# Minibinder mutants against an AraC family transcriptional regulator from Bacillales

The target is an AraC family transcriptional regulator from Bacillales; the chain shown may be one domain of it.

Target sequence: MIDSSNFATMMQQFKADKFIGKRMRLSCFLKTKDVDTFSGMWMRVDNAFDDVLQFDNMSNRPIKGTTQWNRYTIVLDVPSESSVISFGVILTGQGIIWADQFRFEEVDKNVATTNLEIQTELLDEPVNLSFEEEIS

Starting minibinder, the first baseline: MRRNELDMMKKLFELFANISRDMRGRLPIWVILGGITDEEFDEIVRILEEEYGLRAEPRRKGDLRYITIYIEEEQ

Computed backbone of the complex, before any changes:
């Protein structure tokens, strides 16, 4: 039986090269039903050694319960040492989340970032997945 | 498989279907699962392949379970 430590995430990764030096906004519409623990969109920017440079998993603004379609955003800088950008949607515990209309856009530096402190534990962040894509 | 396990798998598939539609034509989609038994993981992979017709490559690393989902582009 599934307990409160269960999670599922669906994600993609891509090289950071085209976005170095830019401030990027990831946005999508999310809808939820009966989320009892935590759900949200997430994004992280890593260097070539899988160290996290920028990160936001919406842990300071988690989506719980039943919500209608709303637009959510993450805004992160892509520093010069960046190698990989990863993003996705996560569900921890019970419930349903729907996602639609992902956008990934450069924004002006006047737009405030939403990055969170690195000390946050990331239970579902992938490690080393991008090296397999580079080989193939 | 018990009813509660089936209901959770349906919720995961609804999430997968919506995200896959938005991401179609990009890099493969990765699914990462934690806190799941090997039997549950195998059943999810079977449902993806047999009921949804997706090409799914399962992989295990430590306590995590990964599925690579390949989505073909259409013009």
């Amino acid at each position: 039986m599934i307990d409160s430590s269960n999670f599922a995430t669906m994600m993609q990764q891509f090289k950071a090269d085209k976005f170095i030096g830019k401030r990027m906004r990831l946005s999508c519409f999310l809808k939820t039903k009966d989320v009892d623990t935590f759900s949200g969109m997430w994004m992280r920017v890593d260097n070539a050694f899988d160290d996290v440079l920028q990160f936001d998993n919406m842990s300071n603004r988690p989506i719980k319960g039943t919500t209608q379609w709303n637009r959510y955003t993450i805004v992160l800088d892509v520093p010069s040492e960046s190698s990989v950008i990863s993003f996705g949607v996560i569900l921890t515990g019970q419930g349903i989340i729907w996602a639609d209309q992902f956008r990934f856009e450069e924004v002006d530096k006047n737009v405030a970032t939403t990055n969170l402190e690195i000390q946050t534990e990331l239970l579902d962040e992938p490690v080393n997945l991008s090296f397999e894509e580079e080989i193939s | 498989m018990r009813r509660n396990e089936l209901d959770m798998m349906k919720k995961l598939f609804e999430l997968f279907a919506n995200i896959s539609r938005d991401m179609r034509g990009r890099l493969p989609i990765w699914v990462i699962l934690g806190g799941i038994t090997d039997e549950e993981f195998d059943e999810i992979v079977r449902i993806l392949e047999e009921e949804y017709g997706l090409r799914a490559e399962p992989r295990r690393k430590g306590d995590l379970r990964y599925i690579t989902i390949y989505i073909e582009e259409e013009q």

Every structure and every outcome below is computed by a prediction model, not measured, and real binding may differ.

1. The first mutant carries N18F, in helix 1 of the binder. With it the modelled interface improves, and the mutant becomes the baseline. Asn18 has no lasting contact with the target, and neither does Phe18, although the binder settles into a somewhat different position. A small polar side chain has given way to a large aromatic one, but the contacts at this position don't explain the gain.

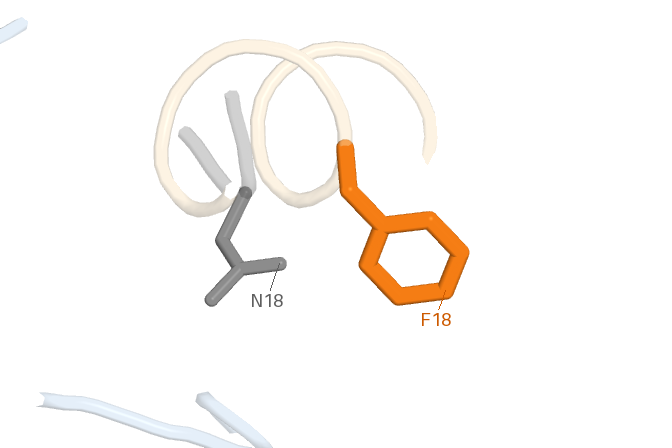
Close-up of N18F, with the old side chain in gray and the new one in orange; no target residue is close enough to be drawn in blue. Only one of the repeated predictions is pictured each time, with dashes for its possible hydrogen bonds; only those that persist from model to model count as bonds in the text.

2. Two mutations in strand 1 of the binder come together here, V31R and L33E. The modelled interface deteriorates badly, so the baseline stays as it was. In the baseline, Val31 rests against the target's Met10 and Leu33 against its Ala8, both nonpolar contacts. With Arg31 and Glu33 the model no longer places the binder with any confidence. A likely reason is that charged groups are poor partners for Met10 and Ala8, though the pair doesn't show which mutation does more harm.

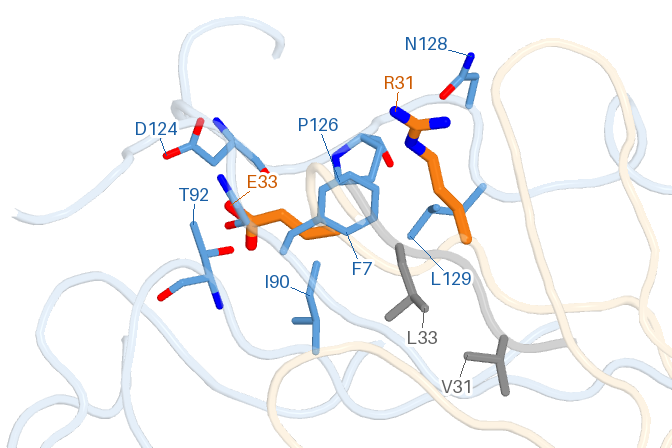
Close-up of V31R and L33E, with target residues Asn6, Phe7, Ile90, Thr92, Asp124, Pro126, Asn128 and Leu129.

3. This mutant combines F18E in helix 1 with I29L at the start of strand 1. It is predicted to be worse than the baseline, which is kept. Leu29 holds the same target neighbours as Ile29, Met10 and Gln12, and the binder's Ile32 even adds a contact with Met11. Residue 18 still doesn't reach the target, whether Phe or Glu. The binder shifts, but the listed contacts don't account for the loss, and it can't be assigned to either mutation.

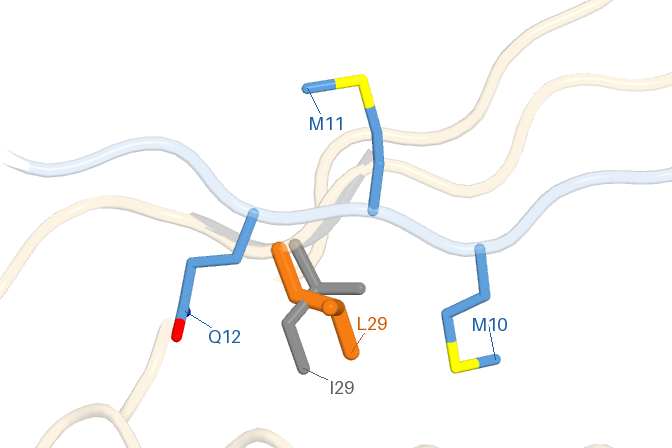
Close-up of I29L, with target residues Met10, Met11 and Gln12.

4. W30Y changes one aromatic residue for another in the middle of strand 1. The modelled interface improves, and Tyr30 joins the baseline. Trp30 pairs with the target's Met11 backbone to backbone, while its side chain covers Met11, Gln12 and Gln13. Tyr30 keeps the backbone pairing and the contacts with Met11 and Gln13, gives up Gln12, and gains Leu129. The smaller ring probably suits this spot because it still offers an aromatic face to Met11 while also meeting nonpolar Leu129.

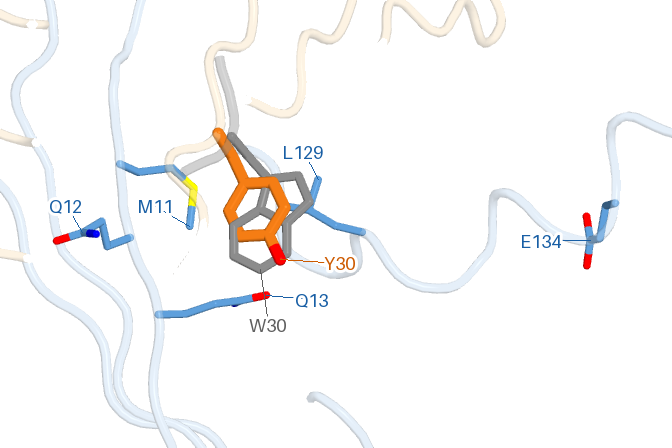
Close-up of W30Y, with target residues Met11, Gln12, Gln13, Leu129 and Glu134.

5. Next come K11N in helix 1 and L27E in the loop before strand 1. Together they give a better modelled interface and are carried forward. Lys11 has no lasting target contact, whereas Asn11 lies against Trp98 and its side chain hydrogen-bonds to the backbone of Ala99. At position 27 the binder's backbone keeps its hydrogen bond to Gln12 after the change. The binder also shifts, bringing Leu15 onto Phe102 and both Arg59 and Tyr66 onto Phe131. The new polar contact at Asn11 may contribute, but the two mutations aren't separated.

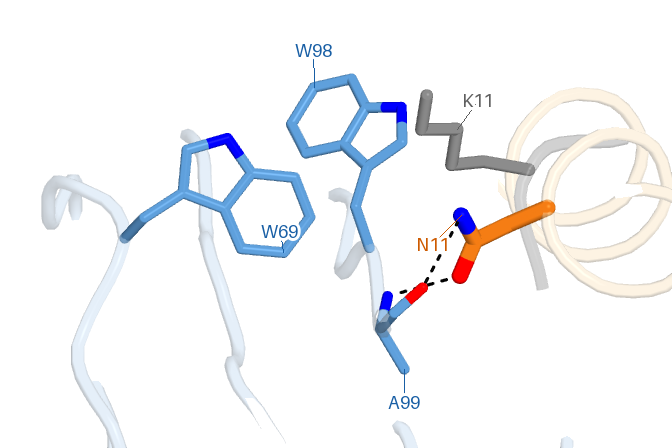
Close-up of K11N, with target residues Trp69, Trp98 and Ala99.

6. E5L, near the start of helix 1, swaps an acidic side chain for a nonpolar one. The modelled interface hardly changes, and the baseline keeps Glu5. Either residue only grazes the target's Ala8, while the binder's Tyr66 loses its contact with Phe131. With so little target surface within reach, the extra nonpolar character of Leu5 probably has little to act on.

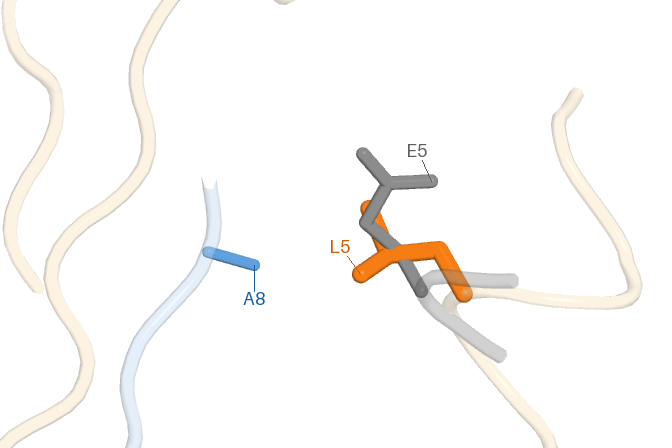
Close-up of E5L, with target residue Ala8.

7. L12Y in helix 1 is paired with G25N in the loop that follows the helix. Overall the prediction stays level with the baseline, which is not replaced. Leu12 sits against Met10; Tyr12 touches Met10 and Thr9 only lightly. Asn25 makes slight contact with Gln12 and Phe14, where Gly25 had none. As the binder shifts, Asn11 loses its hydrogen bond to the backbone of Ala99. Small gains and losses may offset each other, but the pair can't show what either mutation does alone.

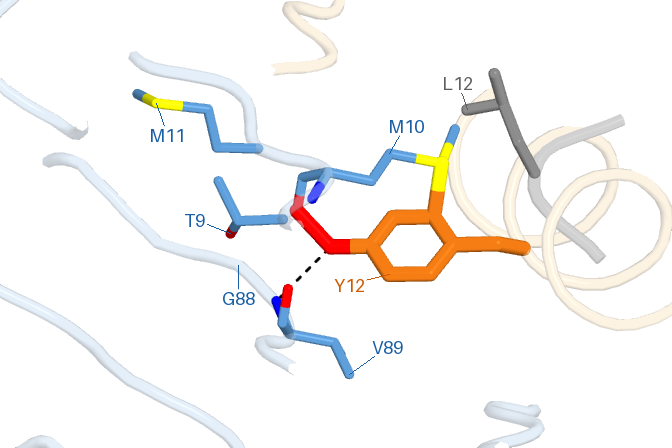
Close-up of L12Y, with target residues Thr9, Met10, Met11, Gly88 and Val89.

8. N11F puts a large aromatic side chain where the baseline has Asn11. The result is no clear change in the modelled interface, and Asn11 stays. Phe11 gives up both the contact with Trp98 and the hydrogen bond to the backbone of Ala99, and merely brushes Ile97. Elsewhere the shifted binder brings Met23 onto Phe87 and Phe102, but Leu15 leaves Phe102 and Arg59 leaves Phe131. The new nonpolar contacts may make up for the lost polar one.

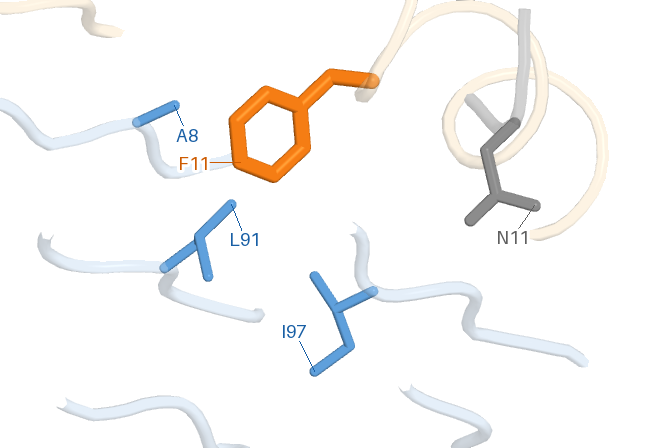
Close-up of N11F, with target residues Ala8, Leu91 and Ile97.

9. E27Q removes the negative charge from the loop before strand 1 while keeping a side chain of similar size. It leaves the modelled interface about where it was, so Glu27 remains in the baseline. The backbone hydrogen bond from residue 27 to Gln12 is no longer seen, and Gln27 has only light contact with Gln12, Gln13 and Phe14. The charge itself seems to matter little here, perhaps because the target residues nearby are uncharged.

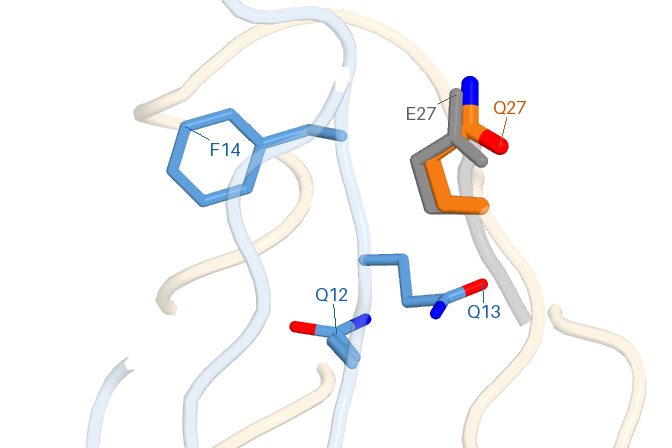
Close-up of E27Q, with target residues Gln12, Gln13 and Phe14.

10. This mutant brings G25N together with L33M in strand 1. The modelled interface improves, and both mutations enter the baseline. Asn25 now forms a side-chain hydrogen bond to the backbone of Gln13 and rests against Phe14, where Gly25 had no lasting contact. Met33 covers Ala8 just as Leu33 did. The fresh contacts are all at Asn25, which makes it the likelier source of the gain, but L33M isn't tested alone.

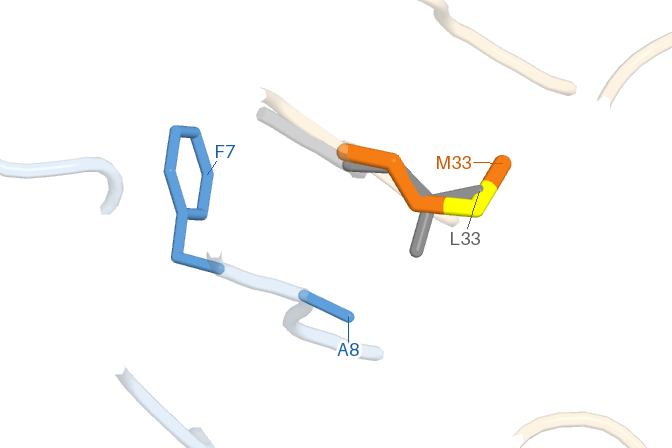
Close-up of L33M, with target residues Phe7 and Ala8.

11. R2K exchanges one positively charged residue for another at the binder's flexible start. The modelled interface deteriorates, and Arg2 is retained. Neither Arg2 nor Lys2 has a lasting target contact, yet the binder shifts. Asn4 comes away from Ile96, Asn11 loses its hydrogen bond to Ala99, and Phe16 leaves Gly88. In return, Met23 reaches Phe87 and the backbone of Asn25 bonds to Gln12. These losses fit the poorer prediction, but why such a mild change should cause them is unclear.

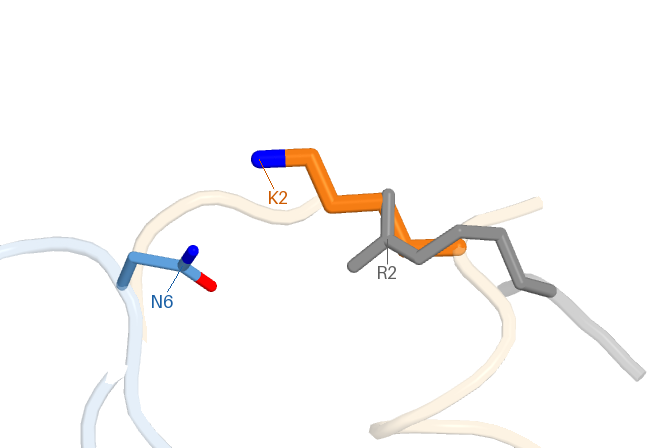
Close-up of R2K, with target residue Asn6.

12. L15M in helix 1 is joined by L64F in strand 3. The pair yields a better modelled interface and becomes part of the baseline. Met15 keeps Leu15's contacts with Ala99, Asp100 and Phe102 but drops Gln101. Phe64 still covers Phe7 and now also reaches Pro126, and the binder's Phe16 gains Val89. A larger aromatic side chain at 64 plausibly helps by covering more nonpolar surface, though the share of each mutation is unknown.

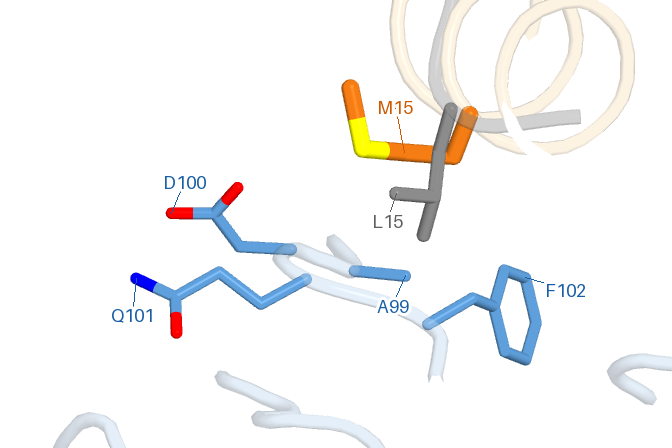
Close-up of L15M, with target residues Ala99, Asp100, Gln101 and Phe102.

13. F13Y in helix 1 and I32F in strand 1 are made together. The prediction is worse than for the baseline, and neither mutation is kept. Phe13 sits on Met10, which Tyr13 only skims. Phe32 keeps the backbone pairing with Thr9 and reaches Met11, Pro126 and Leu129, but loses Phe7 and Val127. Phe16 also loses Val89, while Ile19 gains Arg103 and Phe64 gains Leu129. The added hydroxyl of Tyr13 may suit nonpolar Met10 less well, but the two effects can't be separated.

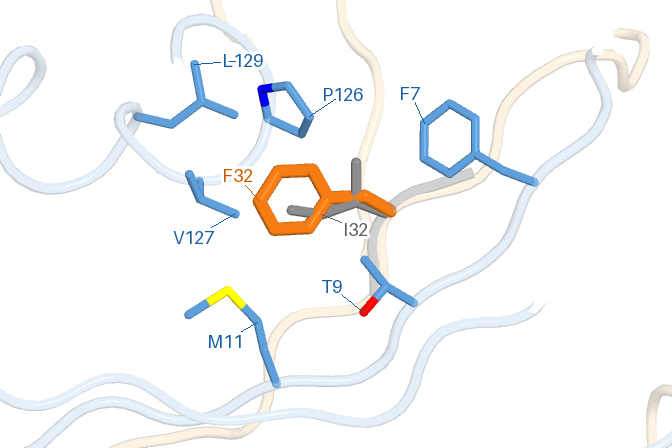
Close-up of I32F, with target residues Phe7, Thr9, Met11, Pro126, Val127 and Leu129.

14. I19F enlarges a nonpolar side chain in helix 1. The modelled interface improves again, and Phe19 is carried forward. Ile19 lies on the target's Phe87 and Phe102; Phe19 holds both and extends to Arg103 and Phe104. Ile29 also picks up Gln12. The likely reason is size: an aromatic ring covers more of this largely aromatic patch.

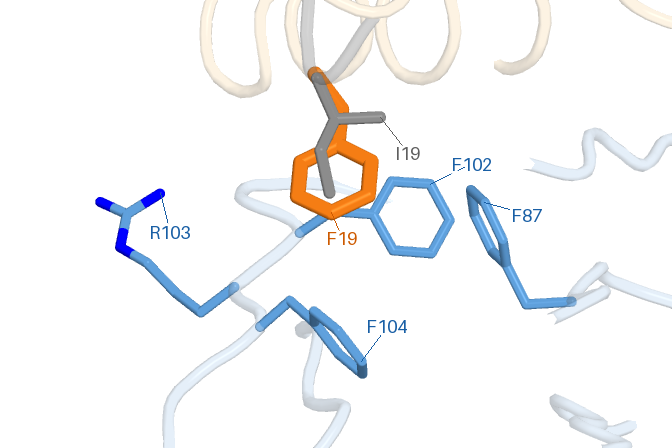
Close-up of I19F, with target residues Phe87, Phe102, Arg103 and Phe104.

15. F16Y adds a single hydroxyl group in the middle of helix 1. The modelled interface deteriorates severely, and Phe16 stays. Phe16 touches Met10, Met11, Gln12, Phe87, Gly88, Val89 and Phe102, whereas Tyr16 has no lasting target contact. The binder moves, Met8 leaves Ile96 and Ile97, and Glu14 ends up near Asp100, which carries the same charge. The mostly nonpolar pocket around residue 16 probably tolerates the polar hydroxyl poorly.

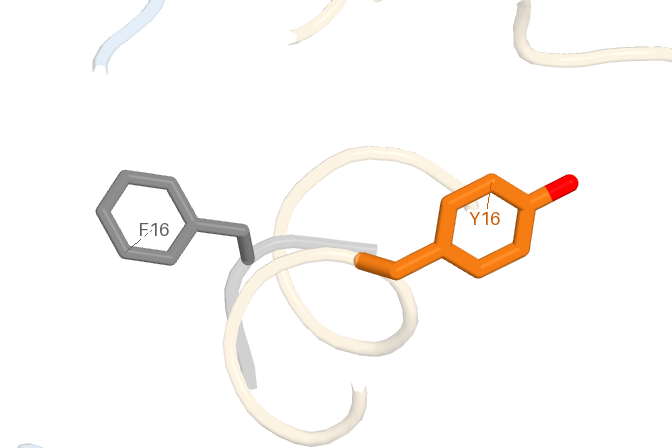
Close-up of F16Y; no target residue is close enough to be drawn.

16. L12Y is now made alone, on a baseline that already has Asn25. The modelled interface is far worse, and Leu12 is kept. Leu12 rests on Met10 and Val89; Tyr12 leaves both and lies on Trp98 instead. Asn11 loses its contact with Trp98, Asn4 leaves Ile96, and Phe16 leaves Gly88. The larger, more polar Tyr12 probably fits poorly between Met10 and Val89.

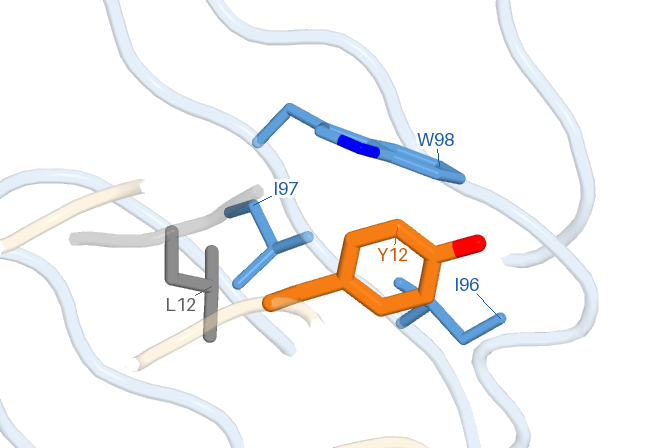
Close-up of L12Y, with target residues Ile96, Ile97 and Trp98.

The best design overall is the I19F mutant, predicted to be far better than the starting minibinder. It combines N18F, W30Y, K11N, L27E, G25N, L33M, L15M, L64F and I19F.

Final sequence: MRRNELDMMKNLFEMFAFFSRDMRNREPIYVIMGGITDEEFDEIVRILEEEYGLRAEPRRKGDFRYITIYIEEEQ

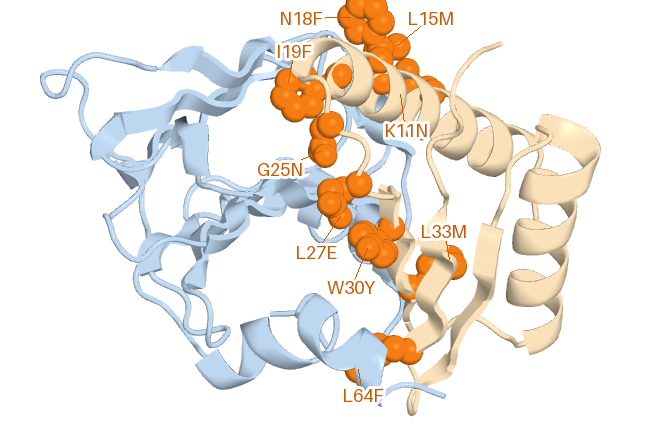
The whole final complex, with the target in pale blue, the binder in pale orange, and the side chains that differ from the start as orange spheres.

What this target wants, as far as the predictions show, is a nonpolar helix face beside a well-paired strand. In helix 1, they favor Phe16 and Leu12 against Met10 and Val89; Tyr at 16 is severely harmful, and so is Tyr at 12 in the later baseline. Phe19 suits the patch formed by Phe87, Phe102 and Phe104. Met15 also serves next to Phe102, though it was only tested with L64F. At position 11, Asn offers a polar contact with Ala99, but Phe scores similarly.

In strand 1, the predictions favor nonpolar side chains at 31 and 33, facing Met10 and Ala8, and Tyr rather than Trp at 30. Ile32 is the safer choice over Phe, with the caution that Phe32 came with F13Y. In the loop, Asn25 can bond to the backbone of Gln13, while Glu and Gln at 27 look alike. In strand 3, Phe64 probably helps by reaching Pro126.

The main things to avoid are charged side chains facing Met10 and Ala8, and added hydroxyls where helix 1 meets nonpolar surface. Positions 2 and 18 also deserve care: changes there can alter the prediction without touching the target, for reasons the contacts don't reveal.